# Fitting a minibinder to a DUF2141 protein

A phenylalanine flanked by glutamine and glycine sits in a loop of the target, a DUF2141 domain-containing protein from Curvibacter. It belongs to a site made of loops and strands, which a 94-residue minibinder approaches with helices and a long loop of its own.

Target sequence: MSILQRAFRVLPAGLVSMFLGAGLAQAADLTVVVGGVTKAEGQVMVALFNDAAGFPRGKVLNGQMTPAKPGQVEVTFKDLAPGTYAVSAYQDLNSNQRLDANMVGMPTEPYGFSRDAKGQFGPPKFGDAAIQVGSEAQRIQFKLSGQ

Starting binder: MSFKELLEKLKKQVNKPKIDKKEATEVLEKLLKKLADMWPPGGFGGDEEDPEPPTEEQQKELRDLLKETIKKHKDFKKEAKEYLREFEKAYFNQ

Folding the sequences together gives this model.
């Protein structure tokens, strides 16, 4: 009786085997398709945000750029924790790495936000552009517009 | 200086019997720069968050101040109309 109880207490190894499912805590890839690219000029700059306070002018979580191609371009953000994200993109037509703007601060280069979100008094709010990333790979699409 | 503080400076100028065109223009240009700073600054984003970005209500206040300027100050009317037209086109009437 006491020997079996000692052996039983020494064998929590089955719990360790159960935790081989640690691969269930997976991060997910987010593929972003940016459409509405009309000119093969410069680069499409794509920024990923996970915080409303930073969207879209503050600190990004990650950023990628890709040469502009007519039609659409695609970038992938790998290994994202489950959560709420928003994406911005603009086409840097003259490769100056700035979103050029007019005399009243409105962008003059093509731009867009996830969910095709638009703001009336500036860029959209994070919540209007928000997408949910779970544990599985996801693909979103939105278009450049404005100008 | 914050967008709110710049709006108060513009309001003081508009309330004078005669607007100082140079000072009013400088304040307006700073307000417009704050609007531009709502958008991505370059690259993928900025290093700092703007602690006081322009609000919808503050942008409506700027529009109203420009309209008041046009009404009250003939010697600045042409310039104020140009600012108002471009501002409304960009942020109010797409």
């Amino acid at each position: 009786m006491s020997i079996l109880q000692r052996a039983f207490r020494v064998l929590p190894a089955g719990l360790v085997s159960m935790f081989l499912g640690a691969g269930l805590a997976q991060a997910a890839d987010l593929t972003v398709v940016v459409g509405g690219v009309t000119k093969a000029e410069g680069q499409v700059m794509v920024a990923l945000f996970n915080d409303a306070a930073g969207f879209p002018r503050g600190k990004v979580l990650n950023g990628q750029m890709t040469p502009a191609k007519p039609g659409q371009v695609e970038v992938t953000f790998k290994d994202l924790a489950p959560g709420t994200y928003a994406v911005s993109a603009y086409q840097d037509l003259n490769s100056n790495q700035r979103l050029d703007a007019n005399m009243v601060g409105m962008p003059t280069e093509p731009y867009g936000f996830s969910r095709d979100a638009k703001g009336q008094f500036g860029p959209p709010k994070f919540g209007d552009a928000a997408i949910q990333v779970g544990s599985e790979a996801q693909r979103i699409q939105f278009k450049l517009s404005g100008q | 200086m914050s967008f709110k503080e710049l709006l108060e400076k513009l309001k003081k100028q508009v309330n004078k019997p005669k607007i100082d065109k140079k000072e009013a223009t400088e304040v307006l240009e700073k307000l417009l720069k704050k609007l531009a700073d709502m958008w991505p600054p370059g690259g993928f984003g900025g290093d700092e968050e703007d602690p006081e970005p322009p609000t919808e209500e503050q942008q409506k206040e700027l529009r109203d101040l420009l309209k008041e300027t046009i009404k009250k100050h003939k010697d600045f009317k042409k310039e104020a109309k140009e600012y108002l037209r471009e501002f409304e086109k960009a942020y109010f009437n797409q």

Every structure here is a computed model of target and binder, so the binding outcomes are predictions rather than measurements. Each step makes one mutation in the best design so far and is judged against that design.

## Step 1: M38H

What happens when histidine replaces Met38 in the binder's second helix?

Prediction: The modelled interaction gets weaker. Methionine rests against the target's Pro123, and a flexible, nonpolar chain may suit that ring better than polar histidine does. The variant cannot be placed reliably, so Met38 stays.

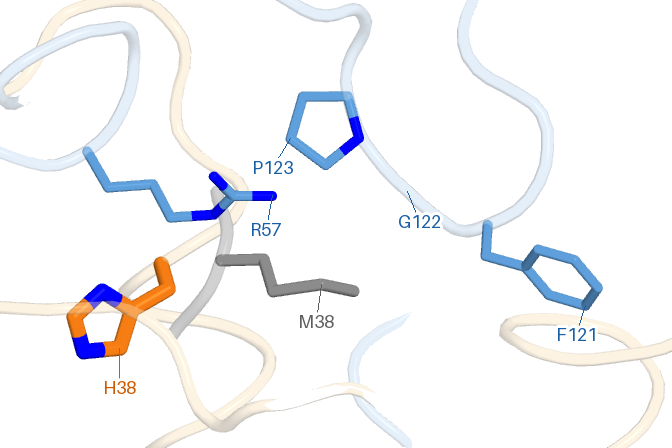
M38H, with the old side chain in gray, the new one in orange, and target residues Arg57, Phe121, Gly122 and Pro123 in blue. Each close-up shows one of several predicted models, with close polar atoms joined by dashes; the text goes by what most predictions agree on, which may be fewer bonds.

## Step 2: F92D

How does aspartate fare in place of Phe92 in the binder's fourth helix?

Prediction: This variant is predicted to bind worse. Phe92 lies against the target's Phe121, an aromatic pairing that a small, charged group probably cannot replace. The aspartate's contacts are uncertain, and Phe92 is kept.

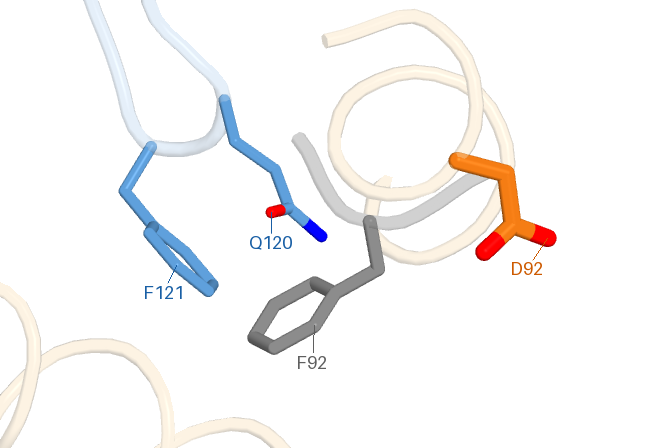
F92D laid onto the earlier design's pose, beside target residues Gln120 and Phe121.

## Step 3: F44Y

Tyrosine adds a hydroxyl to the binder's loop residue Phe44. What follows?

Prediction: Modelled binding weakens, so phenylalanine remains. Its ring meets the target's Met45, Val60, Gly63, Gln64 and Met65. The hydroxyl may lack room or a hydrogen-bond partner there, though no dependable model of the variant confirms this.

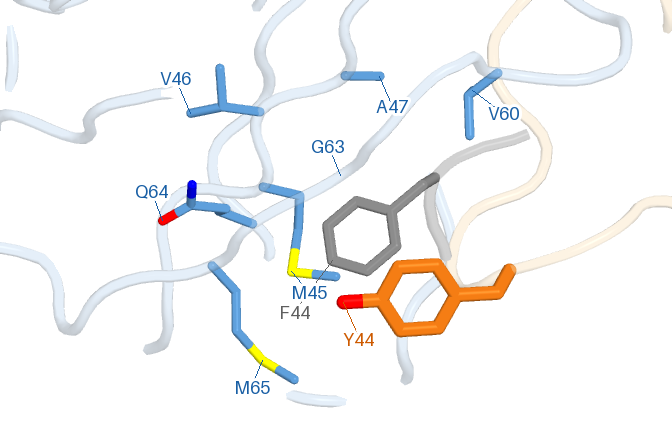
F44Y laid onto the earlier pose, among target residues including Met45, Val60 and Gln64.

## Step 4: F87Y

What does the same exchange do at Phe87, in the binder's fourth helix?

Prediction: The modelled interaction is essentially unchanged. Either ring only grazes the target's Val104, presumably leaving the hydroxyl little to gain or disturb. Phe87 is retained.

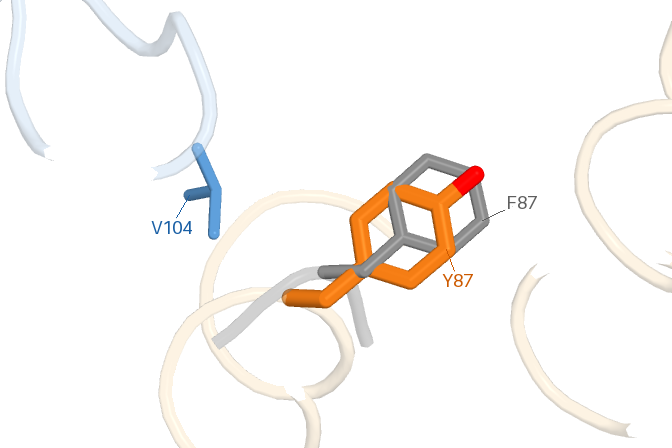
F87Y next to the target's Val104.

## Step 5: P40N

What if Pro40, in the binder's loop, becomes asparagine?

Prediction: The modelled interaction gets stronger, and P40N is carried forward. Proline touches the target's Pro56 and Leu99. Asparagine keeps the Leu99 contact and adds a hydrogen bond to that residue's backbone, something proline's side chain cannot offer.

Nearby, binder Pro41 and Phe44 gain contact with target Ala47, and binder Asp50 forms a backbone hydrogen bond to target Arg57. In exchange, Pro41 leaves Arg57, Phe44 leaves target Met65, and binder Gly43 loses its hydrogen bond to target Tyr90. Both the new bonds and the repacking may contribute.

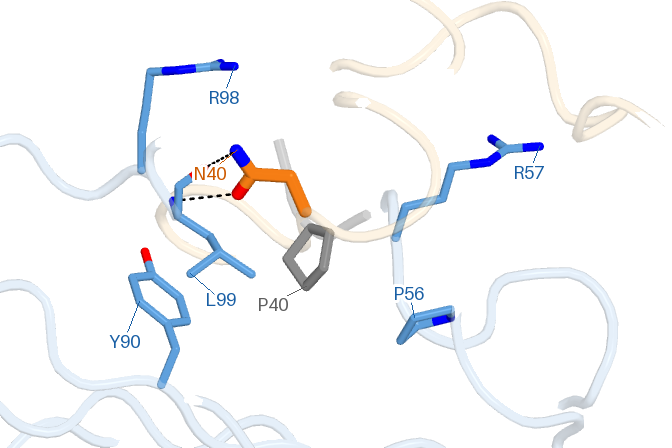
P40N with target residues Pro56, Arg57, Tyr90, Arg98 and Leu99.

## Step 6: D47E

Does lengthening the binder's loop residue Asp47 to glutamate matter?

Prediction: The design is predicted to bind worse, and the mutation is set aside. Neither acid touches the target consistently. Binder Pro53 gains contact with target Arg57 while binder Asp50 loses its hydrogen bond to it, suggesting an indirect effect through loop shape.

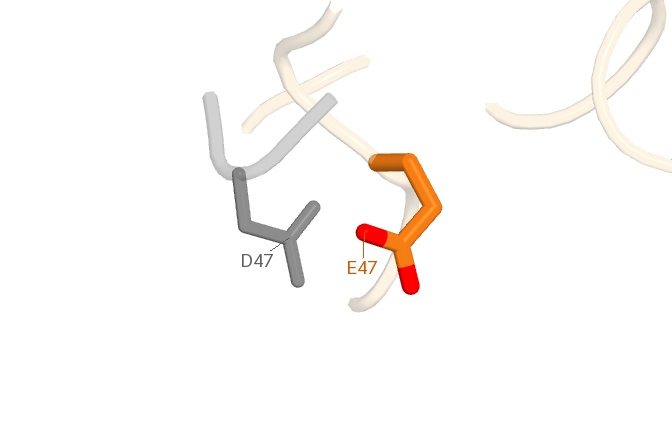
D47E, with the old binder laid onto the new pose and no target residue close enough to draw.

## Step 7: W39L

What comes of putting leucine at Trp39, in the binder's second helix?

Prediction: The modelled interaction gets far weaker. Tryptophan spans the target's Met106, Pro107, Tyr111, Phe113, Gly122 and Pro123. Leucine is also hydrophobic, but probably too small to bridge these residues. No trustworthy arrangement emerges for the variant, and Trp39 stays.

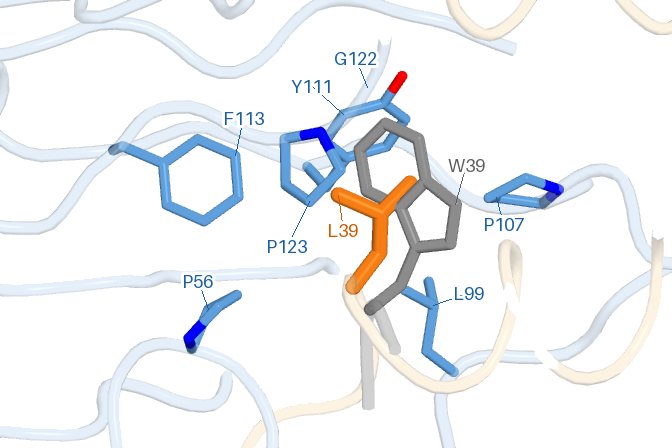
W39L amid target residues including Pro107, Tyr111, Phe113 and Pro123.

## Step 8: E56Y

How does the binder respond to tyrosine at Glu56, in its third helix?

Prediction: It is expected to bind much worse. Glutamate lies against the target's Phe121. Another ring might seem a natural partner, but its bulk may not fit here. With the variant's placement unresolved, that remains a guess. Glu56 is kept.

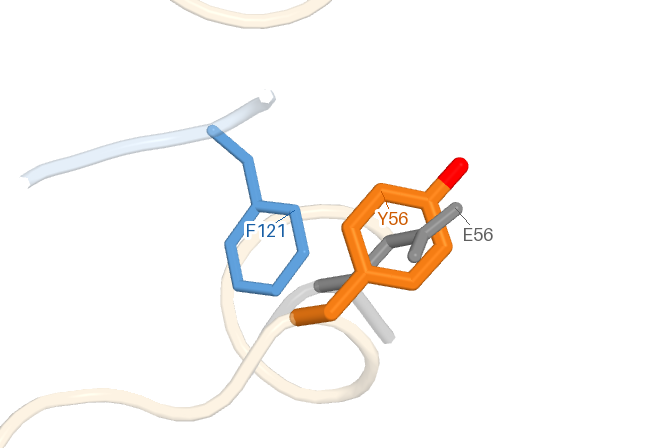
E56Y beside the target's Phe121.

## Step 9: P41V

Suppose valine replaces Pro41 in the binder's loop. What changes?

Prediction: Computed binding weakens sharply, so proline remains. It sits against the target's Ala47 and Tyr90, and its ring restricts the backbone, possibly holding the loop in shape. The valine complex is too uncertain to interpret.

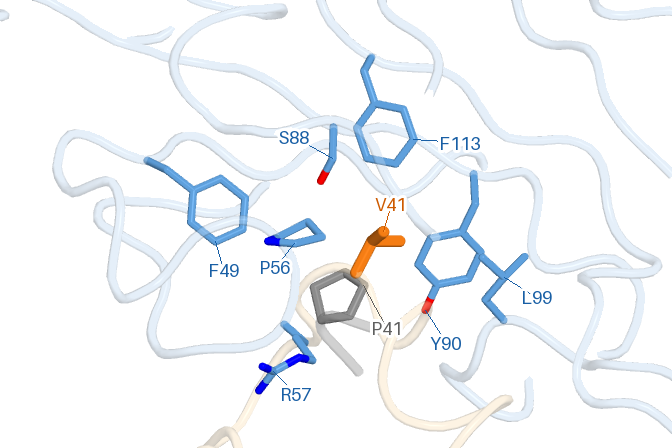
P41V with target residues including Phe49, Ser88 and Tyr90.

## Step 10: P53E

What is the effect of glutamate at Pro53, further along the binder's loop?

Prediction: The variant is predicted to bind far worse. Proline has no consistent target contact in this design, whereas glutamate forms a salt bridge with target Arg57, which binder Pro51 now touches too. However, binder Asp50 and Tyr91 lose their hydrogen bonds to target Arg57 and Val104, respectively, and binder Pro41 leaves target Ala47. The new charge pair apparently cannot repay the disruption, and Pro53 stays.

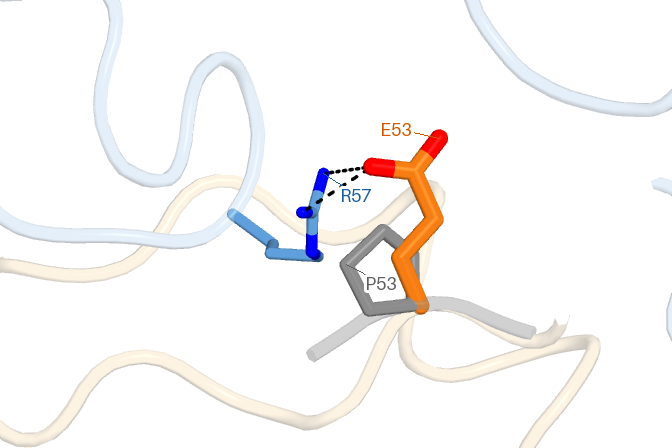
P53E beside the target's Arg57.

## Step 11: W39F

How does another aromatic residue, phenylalanine, serve at the binder's Trp39?

Prediction: The modelled interaction becomes much weaker. Phenylalanine keeps most of tryptophan's partners but misses target Phe113. Binder Phe44 also loses target Met45, Val46 and Ala47, although binder Leu32 gains target Met103. An aromatic ring alone seems insufficient, and tryptophan is retained.

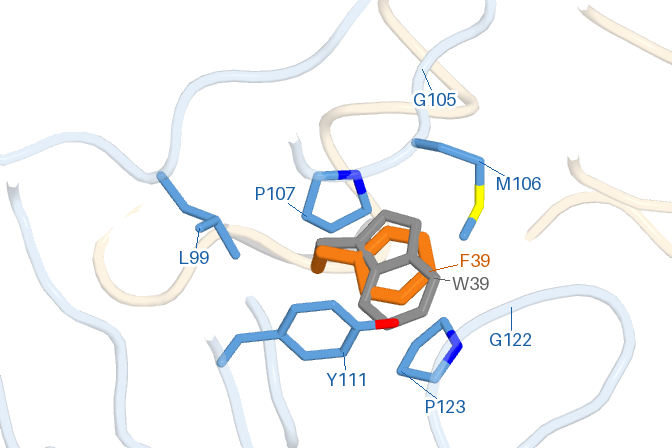
W39F with target residues including Met106, Pro107, Tyr111 and Pro123.

## Step 12: L32A

What happens when Leu32, in the binder's second helix, shrinks to alanine?

Prediction: The design is predicted to bind better, and L32A joins P40N. Alanine still touches target Val104, which binder Tyr83 now reaches as well. Meanwhile, binder Met38 loses target Gly122, and binder Phe44 loses target Val46 and Ala47. The smaller side chain may let the helices settle more comfortably around Val104.

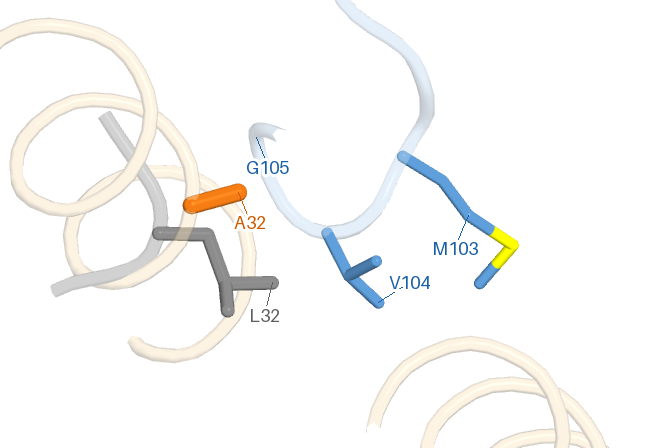
L32A beside target residues Met103, Val104 and Gly105.

## Step 13: W39N

What does a polar asparagine do in place of the binder's Trp39?

Prediction: Modelled binding gets weaker. Asparagine hydrogen-bonds to the backbone of target Gly105 but keeps only Pro107 among tryptophan's partners. Neighboring contacts shuffle, and binder Asn40 loses its hydrogen bond to target Leu99. As with leucine and phenylalanine, reduced coverage is a plausible cause. Trp39 stays.

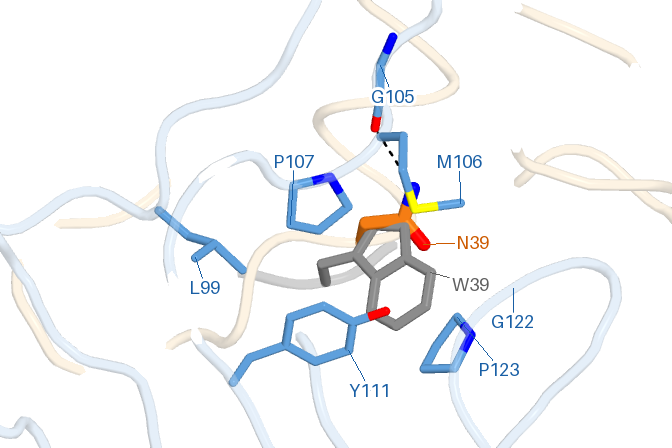
W39N with target residues including Leu99, Gly105 and Pro107.

## Step 14: A36I

What happens when Ala36, in the binder's second helix, grows to isoleucine?

Prediction: The modelled interaction gets far weaker, so alanine remains. Alanine touches only target Gly105. Isoleucine also reaches target Leu99, Ala101 and Pro107, and its backbone hydrogen-bonds to that of Gly105. These added contacts do not explain the result, though a bulky, branched residue could strain the fit.

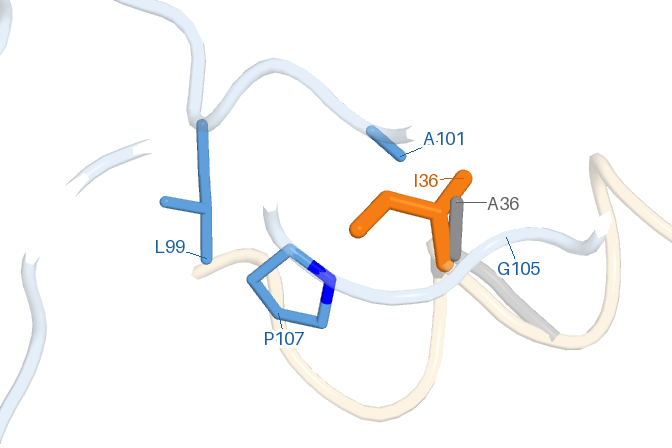
A36I among target residues Leu99, Ala101, Gly105 and Pro107.

## Step 15: D47E

With Ala32 now in the binder, how does glutamate fare at loop residue Asp47?

Prediction: This design is predicted to bind better, and D47E is kept. Again neither acid holds a contact with the target, but binder Phe44 gains target Ala47 and Val60. The contrast with step 6 suggests an indirect effect that depends on the rest of the binder, although variation between predictions could also contribute.

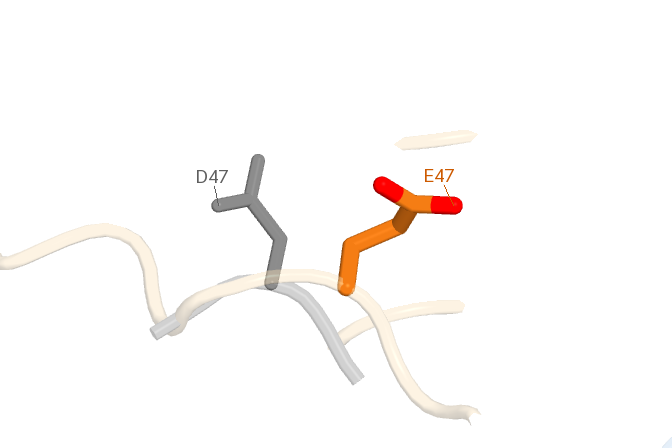
D47E, with no target residue near enough to be shown.

## The resulting design: L32A/P40N/D47E

The best design overall carries L32A/P40N/D47E. It is predicted to bind far better than the starting binder, and its interface is modelled with confidence.

Final binder: MSFKELLEKLKKQVNKPKIDKKEATEVLEKLAKKLADMWNPGGFGGEEEDPEPPTEEQQKELRDLLKETIKKHKDFKKEAKEYLREFEKAYFNQ

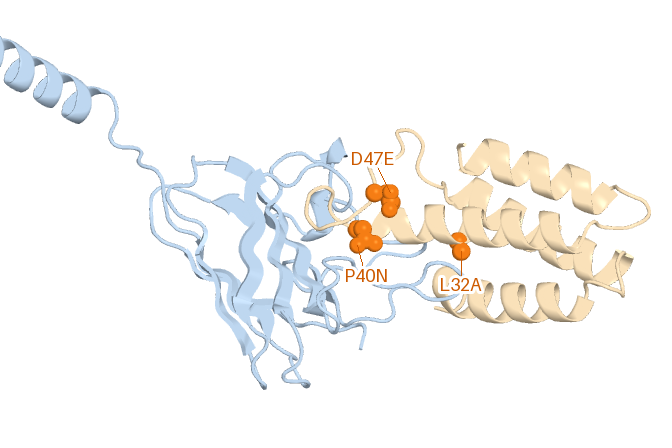
The whole final complex, with the target in pale blue, the binder in pale orange and the L32A/P40N/D47E side chains as orange spheres.

## What this target wants from a binder

The predictions favor tryptophan at binder position 39, reaching from the target's Pro107 and Pro123 to Tyr111 and Phe113, with methionine beside it at 38. Along the same helix they favor small residues, with alanines at 32 and 36 facing target Val104 and Gly105.

In the binder's loop, they favor Asn40 bonding to the backbone of target Leu99, Pro41 against target Ala47 and Tyr90, and Phe44 over target Met45 and Val60. Glutamate at binder position 47 is favored only in the design carrying Ala32. Around the target's Phe121, the preferred binder residues are Phe92 and Glu56.

The models argue against shrinking binder Trp39, adding bulk at 36 or 56, replacing the prolines at 41 and 53, or introducing polar groups at 38, 44 or 92. They also caution against judging a mutation by its new contacts alone, since extra packing or a salt bridge can accompany much weaker predicted binding.